Designing a helical minibinder for a CobQ/CobB/MinD/ParA domain

A tryptophan, one residue from the end of the chain, marks the site on this target, a CobQ/CobB/MinD/ParA nucleotide binding domain-containing protein. The binder is a 67-residue design with two helices. Every structure and outcome here is computed, not measured, and changes in binding reflect how a structure prediction model rates each variant's interface.

Target: MANIKLICGHYGCGKTNLAINMALDTAKKGSPVILVDLDIVNPYFRSSDYADLIKNAGVRIIAPNFGHTNLDLPSLPAEIYSIFEFDGDVIIDVGGDDVGSTVLGRFSKQIESCGYQMLYVINKHRVMTASPEESVQMLHDIESACRLKATGIVNNSHLKQETTKQTILESIDYAKETAKQLCIPLLFTTAPRYLAKDLREIEYLYPIDVYVKTLWE

Starting binder: SEERREKILEIFEERNAKFAKLFLISAKAAYEEAESGKDAEERFARSERFFRYNMEQFEADFEKALR

Predicted structure:
Amino acid sequence: MANIKLICGHYGCGKTNLAINMALDTAKKGSPVILVDLDIVNPYFRSSDYADLIKNAGVRIIAPNFGHTNLDLPSLPAEIYSIFEFDGDVIIDVGGDDVGSTVLGRFSKQIESCGYQMLYVINKHRVMTASPEESVQMLHDIESACRLKATGIVNNSHLKQETTKQTILESIDYAKETAKQLCIPLLFTTAPRYLAKDLREIEYLYPIDVYVKTLWE
Amino acid sequence: SEERREKILEIFEERNAKFAKLFLISAKAAYEEAESGKDAEERFARSERFFRYNMEQFEADFEKALR
Repeated sequence: MANIKLICGHYGCGKTNLAINMALDTAKKGSPVILVDLDIVNPYFRSSDYADLIKNAGVRIIAPNFGHTNLDLPSLPAEIYSIFEFDGDVIIDVGGDDVGSTVLGRFSKQIESCGYQMLYVINKHRVMTASPEESVQMLHDIESACRLKATGIVNNSHLKQETTKQTILESIDYAKETAKQLCIPLLFTTAPRYLAKDLREIEYLYPIDVYVKTLWE
Repeated sequence: SEERREKILEIFEERNAKFAKLFLISAKAAYEEAESGKDAEERFARSERFFRYNMEQFEADFEKALR
């Protein structure tokens, strides 16, 4: 039976990097894993930046097909229906806007019937999610578009290479308040691996590696 | 610095056009997938909110990159 995990959040909050970390961690444990890439709005990364790494780790990737000149929603390959019978982990990177959420919404009934977790990724240091109230409103729009409900929050308030201990510590109350307002649990807080030993006081820390780079980096 | 700045401006223009296209895709879908006129209006308003979310965040990212 498939373990379906949806990763959602506004663009630039780090959901794609989290999805990659989770997929690679699953593959390292020897568990079968599919990564469904619905990150249509990513203005910053090139697919080749991480695709070979993921495939070489044994992760199967499903991604949409884009028309070059039309304004139609992207389609998903027929392969997408295989995820519901897959005996392993299916990680769906929902994307940073309502186009990816709307594409996902076409399968919301099948996803609901299969059972799922939906992880809402927040980042205190991103303008459009800087407050709990903004993060709550953003999630309502995501949920409306995909017709699914978040089941937990991931506090992803790092700044990649610029991250300090204070960067993470100052995000904790924000993440807890966001979870409280949404009435769903705060599942874990991420931080770049180089900070992990300095952040042992944080409950449920998830160390990450940074694979996704901006175009001007 | 001037070379780096010119590259960043080029990226900004390219990605701004991408966000505009994604808004048009979303807006078209709002009318095509709606169950009623009211549903279409709600879907279009959501498309406008996502476009605003994207452009405000992108402008902030762009300003930071230029520093």

Each step mutates the parent, the best binder so far. Mutated positions always belong to the binder, and the partners they contact belong to the target.

What do Arg15Gln and Glu33Ser, both in helix 1, do?

Prediction: They are tolerated, and the parent stays. Gln15 gives up arginine's hydrogen bond to the target's Pro43 backbone but still rests against Leu215. Ser33 loses the salt bridge to target Arg106. Neither polar link seems essential.

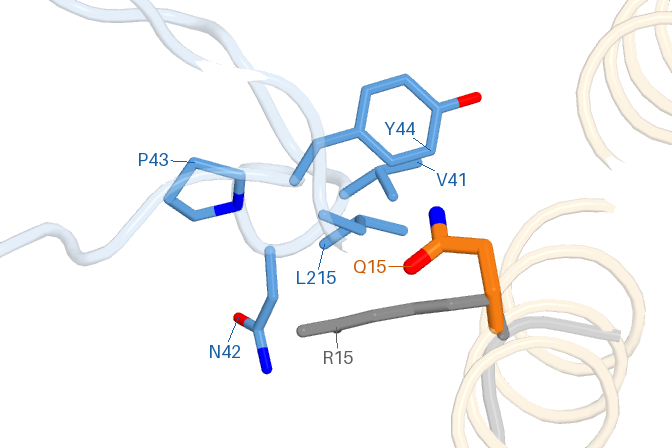
Arg15Gln near target Pro43 and Leu215, with the old side chain gray, the new one orange and target residues blue. Each close-up shows one of several predicted models, with close polar atoms joined by dashes; a bond that most other predictions lack is treated as absent in the text.

How does the binder fare with Phe19Val, Phe50Tyr and Asp61Glu?

Prediction: It is far less likely to bind, by the model. In helix 1, the small Val19 no longer reaches target Tyr11, Val41 or Pro43. In helix 2, the more polar Tyr50 loses Ile142, while Glu61 keeps the Arg126 salt bridge but drops the hydrogen bonds to Tyr11 and Tyr44. Any of these losses could contribute.

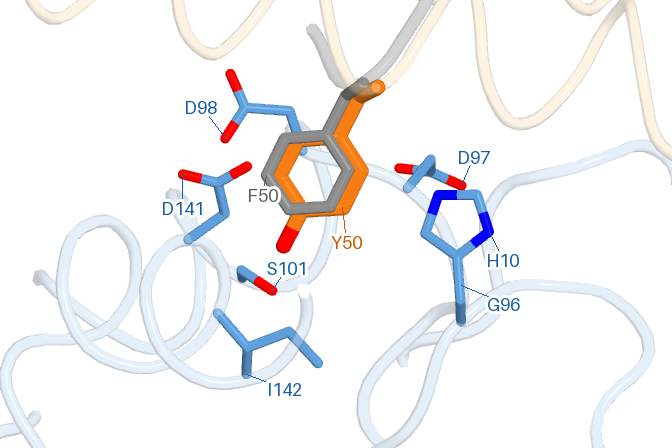
Phe50Tyr among target Asp97, Asp98, Asp141 and Ile142.

What follows from Lys21Glu, Arg46Met and Asp61Asn?

Prediction: The set should greatly destabilize the complex. Glu21 leaves the target's Leu71, and Met46 cannot make arginine's hydrogen bond to Ser144. Neutral Asn61 loses the Arg126 salt bridge along with the bonds to Tyr11 and Tyr44. The blame cannot be divided.

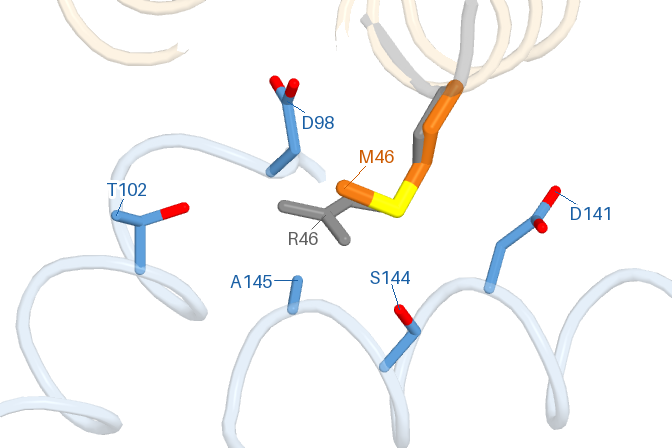
Arg46Met beside target Asp141, Ser144 and Ala145.

What about Arg15Ala, Ile25Thr and Phe58Lys?

Prediction: They are severely damaging, and the model cannot place the binder reliably. Ile25 lay against the target's hydrophobic Leu71, Leu73 and Val99, which a smaller, polar threonine would cover less well. Ala15 removes the side chain that reached Pro43, and Lys58 puts a charge where a ring grazed Tyr11 and Tyr44. Without a dependable structure, these explanations are tentative.

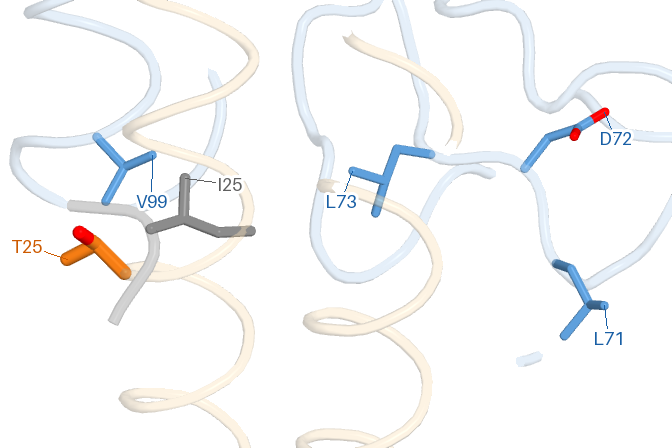
Ile25Thr by target Leu71, Leu73 and Val99.

How do Gln57Met and Asp61Asn, a turn apart on helix 2, perform?

Prediction: The variant is expected to be a much weaker binder. Gln57 hydrogen-bonded to the backbone of target Val127 and Met128, whereas methionine only nestles against His10, Gly12 and Val127. Asn61 again loses aspartate's bonds. This patch appears to need polar partners.

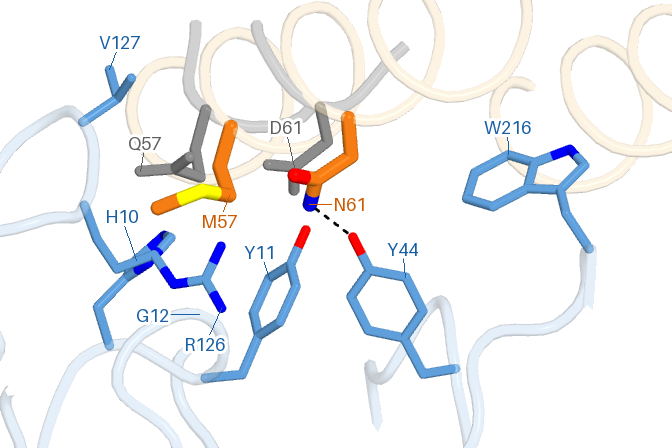
Gln57Met and Asp61Asn near target Tyr11, Arg126 and Val127.

What happens with Phe50Met, Asn54Asp and Gln57Glu?

Prediction: Modelled binding diminishes sharply. Met50 loses the target's Ile142, and Asp54 trades a hydrogen bond to His10 for contact with Tyr11. Glu57 keeps the backbone bonds and adds a salt bridge to Arg126, so the contacts point more toward positions 50 and 54, though neither is tested alone.

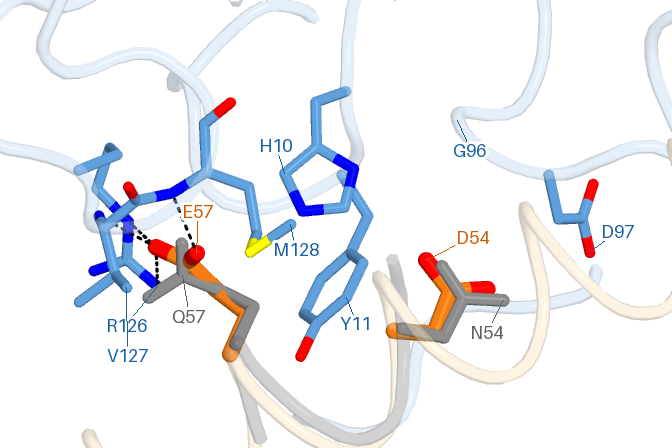
Gln57Glu and Asn54Asp near target His10, Tyr11 and Arg126.

Where do Leu22Trp and Asp61Glu lead?

Prediction: They destabilize the modelled complex, plainly but less drastically. The bulky Trp22 leaves target Val99 for Ile40, Val41 and Phe66. Glu61 again holds Arg126 while losing Tyr11 and Tyr44. Every replacement of Asp61 has accompanied a setback, suggesting that both its charge and its short reach matter.

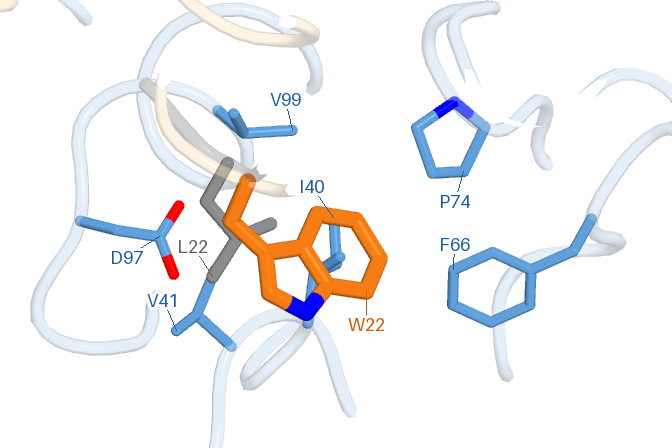
Leu22Trp among target Ile40, Val41, Phe66 and Val99.

What is the effect of Glu56Ile with Gln57Asp?

Prediction: The pair should boost binding, and it is carried into the new parent. Glu56 touched only target Met128, while Ile56 covers Val127 as well, matching a nonpolar side chain to a nonpolar surface. Asp57 preserves the backbone hydrogen bonds and adds a bond to His10 and a salt bridge to Arg126. Either mutation, or both, may account for the gain. Nearby, the binder's Phe58 now sits against Tyr11.

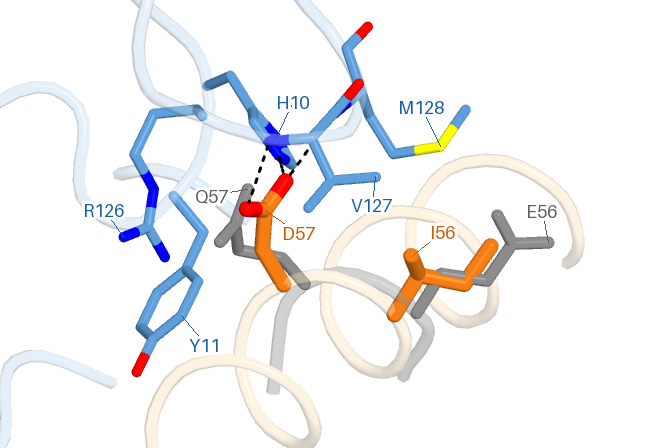
Gln57Asp and Glu56Ile beside target His10, Arg126, Val127 and Met128.

How do Phe58Leu and Ala65Gly play out in helix 2?

Prediction: This variant is much less likely to bind, and no trustworthy arrangement emerges. In the parent, Phe58 touches target Tyr11, Leu215 and Trp216, and Ala65 also meets Trp216. Leucine lacks the broad aromatic face, while glycine removes a methyl group and tends to loosen helices. Both could weaken the hold on the tryptophan.

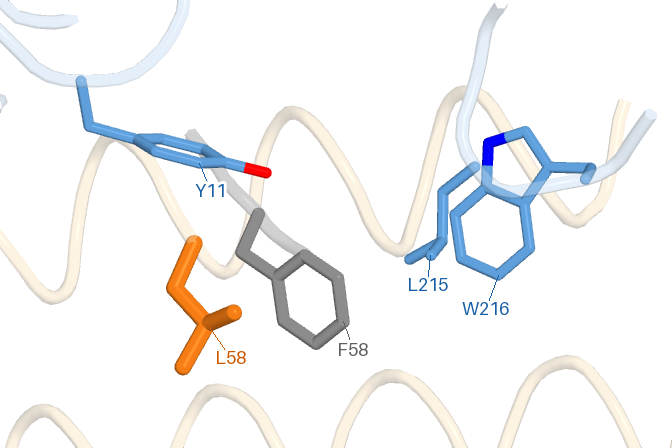
Phe58Leu, overlaid on the parent's pose, with target Tyr11, Leu215 and Trp216.

What comes of Arg15Gln, Tyr53Arg and Phe62Tyr?

Prediction: The combination is highly damaging, leaving the binder's placement uncertain. In the parent, Arg15 bonds to the target's Val41 backbone, Tyr53 lies on Met128 and Met138, and Phe62 meets Trp216. All these contacts could be disturbed, but they do not reveal the cause.

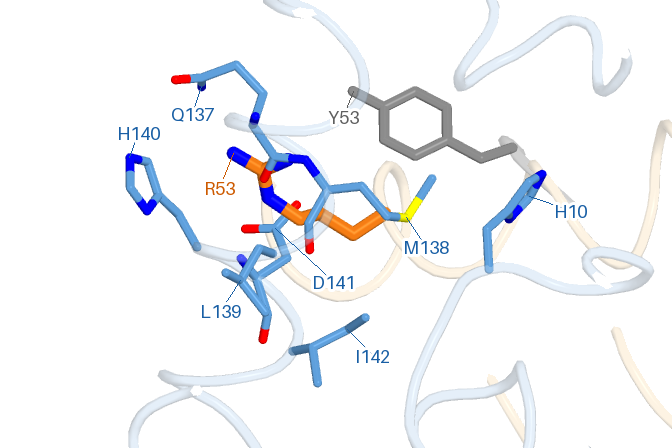
Tyr53Arg, overlaid on the parent's pose, near target Met138 and Asp141.

And Ala29Met, Asp57Glu and Phe62Tyr?

Prediction: Binding is expected to stay about the same, so the parent is retained. Met29 extends from target Leu73 to Thr102, although the binder's Ile25 loses Leu71 and Leu73. Tyr62 slips off Trp216. Glu57 reproduces aspartate's hydrogen bonds and salt bridge, so either acid seems workable here, and glutamate alone probably does not explain its earlier setback.

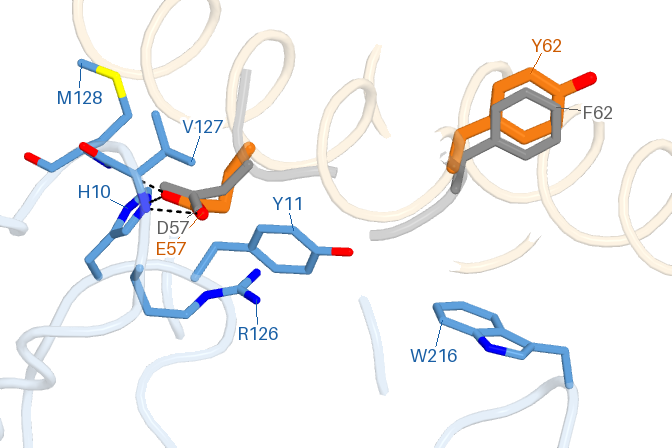
Asp57Glu and Phe62Tyr with target His10, Arg126 and Trp216.

What results from Arg15Gln, Lys21Arg and Tyr53Arg?

Prediction: Together they stabilize the modelled complex, and all three pass into the new parent. Lys21 rested on target Leu71, whereas Arg21 hydrogen-bonds to the backbone of His68 and Asn70, a good use of arginine's branched polar tip. Arg53 stays on Met128 and Met138 and adds a salt bridge to Asp141. Gln15 exchanges the Val41 bond for contact with Leu215.

Arg15Gln and Tyr53Arg fared badly alongside Phe62Tyr, which was itself tolerated in another combination. Context evidently matters, and no single mutation can take the credit.

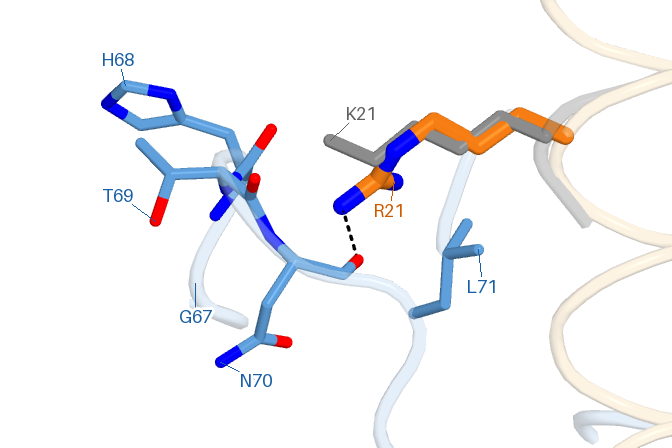
Lys21Arg beside target His68, Asn70 and Leu71.

How does the design respond to Lys28Arg and Phe58Leu?

Prediction: It is expected to be a far weaker binder, with no reliable docking. Lys28, in helix 1, touched target Leu71 and paired with Asp72, and arginine keeps the charge needed for that pairing. Suspicion therefore falls more on removing the Phe58 ring from Tyr11 and Trp216.

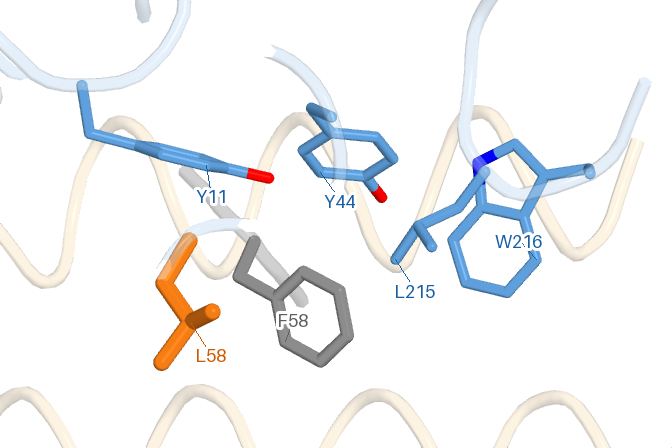
Phe58Leu, superimposed on the parent's pose, near target Tyr11 and Trp216.

What do Ile8Leu, Leu24Glu and Phe58Leu bring?

Prediction: Binding should diminish greatly, and the model again settles on no convincing complex. Leu8 reshapes a side chain that met target Trp216, and Glu24 puts a charge where leucine touched Leu71. Still, every variant lacking Phe58 has behaved this way, which implicates the ring even though it is never changed alone.

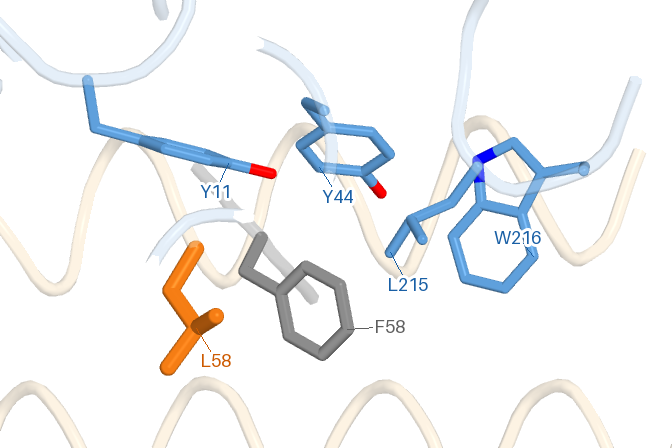
Phe58Leu, placed on the parent's pose, with target Tyr11, Tyr44, Leu215 and Trp216.

What difference do Ala29Met and Ala65Glu make?

Prediction: Very little, by the model, and they are not kept. Met29 moves from target Leu73 to Val99 and Thr102, while Glu65 still lies against Trp216. Elsewhere, the binder's Arg21 loses His68. Both mutated positions seem to have room for longer side chains, with no net benefit.

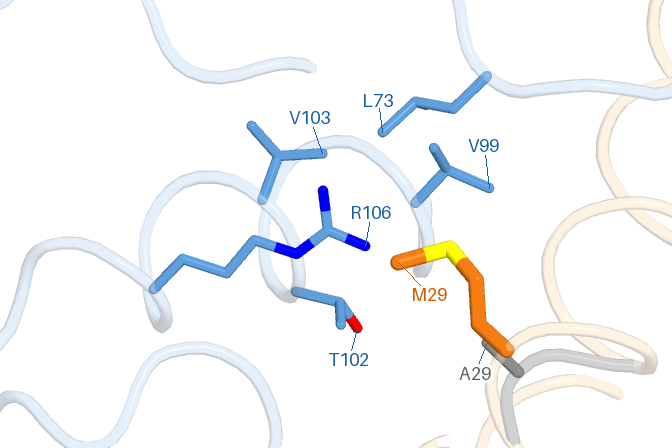
Ala29Met among target Leu73, Val99 and Thr102.

The best design overall carries Arg15Gln, Lys21Arg, Tyr53Arg, Glu56Ile and Gln57Asp. It has a confidently modelled interface and is predicted to be a stronger binder than the start.

Final binder: SEERREKILEIFEEQNAKFARLFLISAKAAYEEAESGKDAEERFARSERFFRRNMIDFEADFEKALR

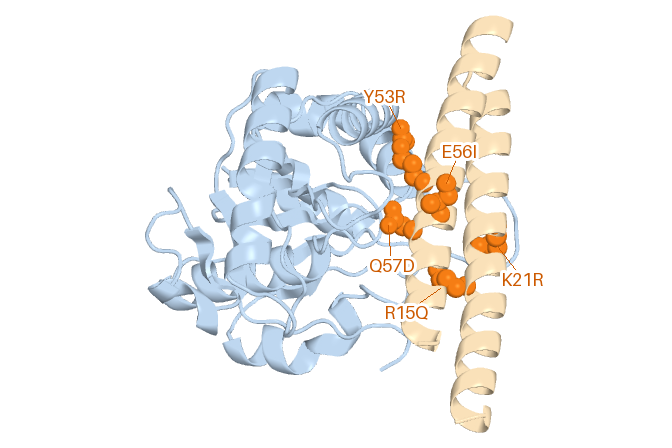
The whole final complex, with the target pale blue, the binder pale orange and side chains that differ from the start as orange spheres.

What does this target want from a binder? Since mutations always came in groups, the advice is inferred. On helix 2, the predictions favor acids facing target Arg126: aspartate or glutamate at 57, where it also bonds to the Val127 and Met128 backbone, and aspartate at 61, where it also reaches Tyr11. They favor phenylalanine at 58 against Tyr11 and Trp216, and at 50 against Ile142. Isoleucine at 56 suits Val127 and Met128, and arginine at 53 can pair with Asp141 in the right company.

On helix 1, the predictions favor keeping the hydrophobic Phe19, Leu22, Leu24 and Ile25 against target Tyr11, Val99, Leu71 and Leu73, with arginine at 21 to bond to the nearby loop backbone. Binder positions 29, 33 and 65 look more permissive. The model argues against replacing Phe58 or Asp61, putting methionine at 57, or making the main hydrophobic contacts smaller or more polar.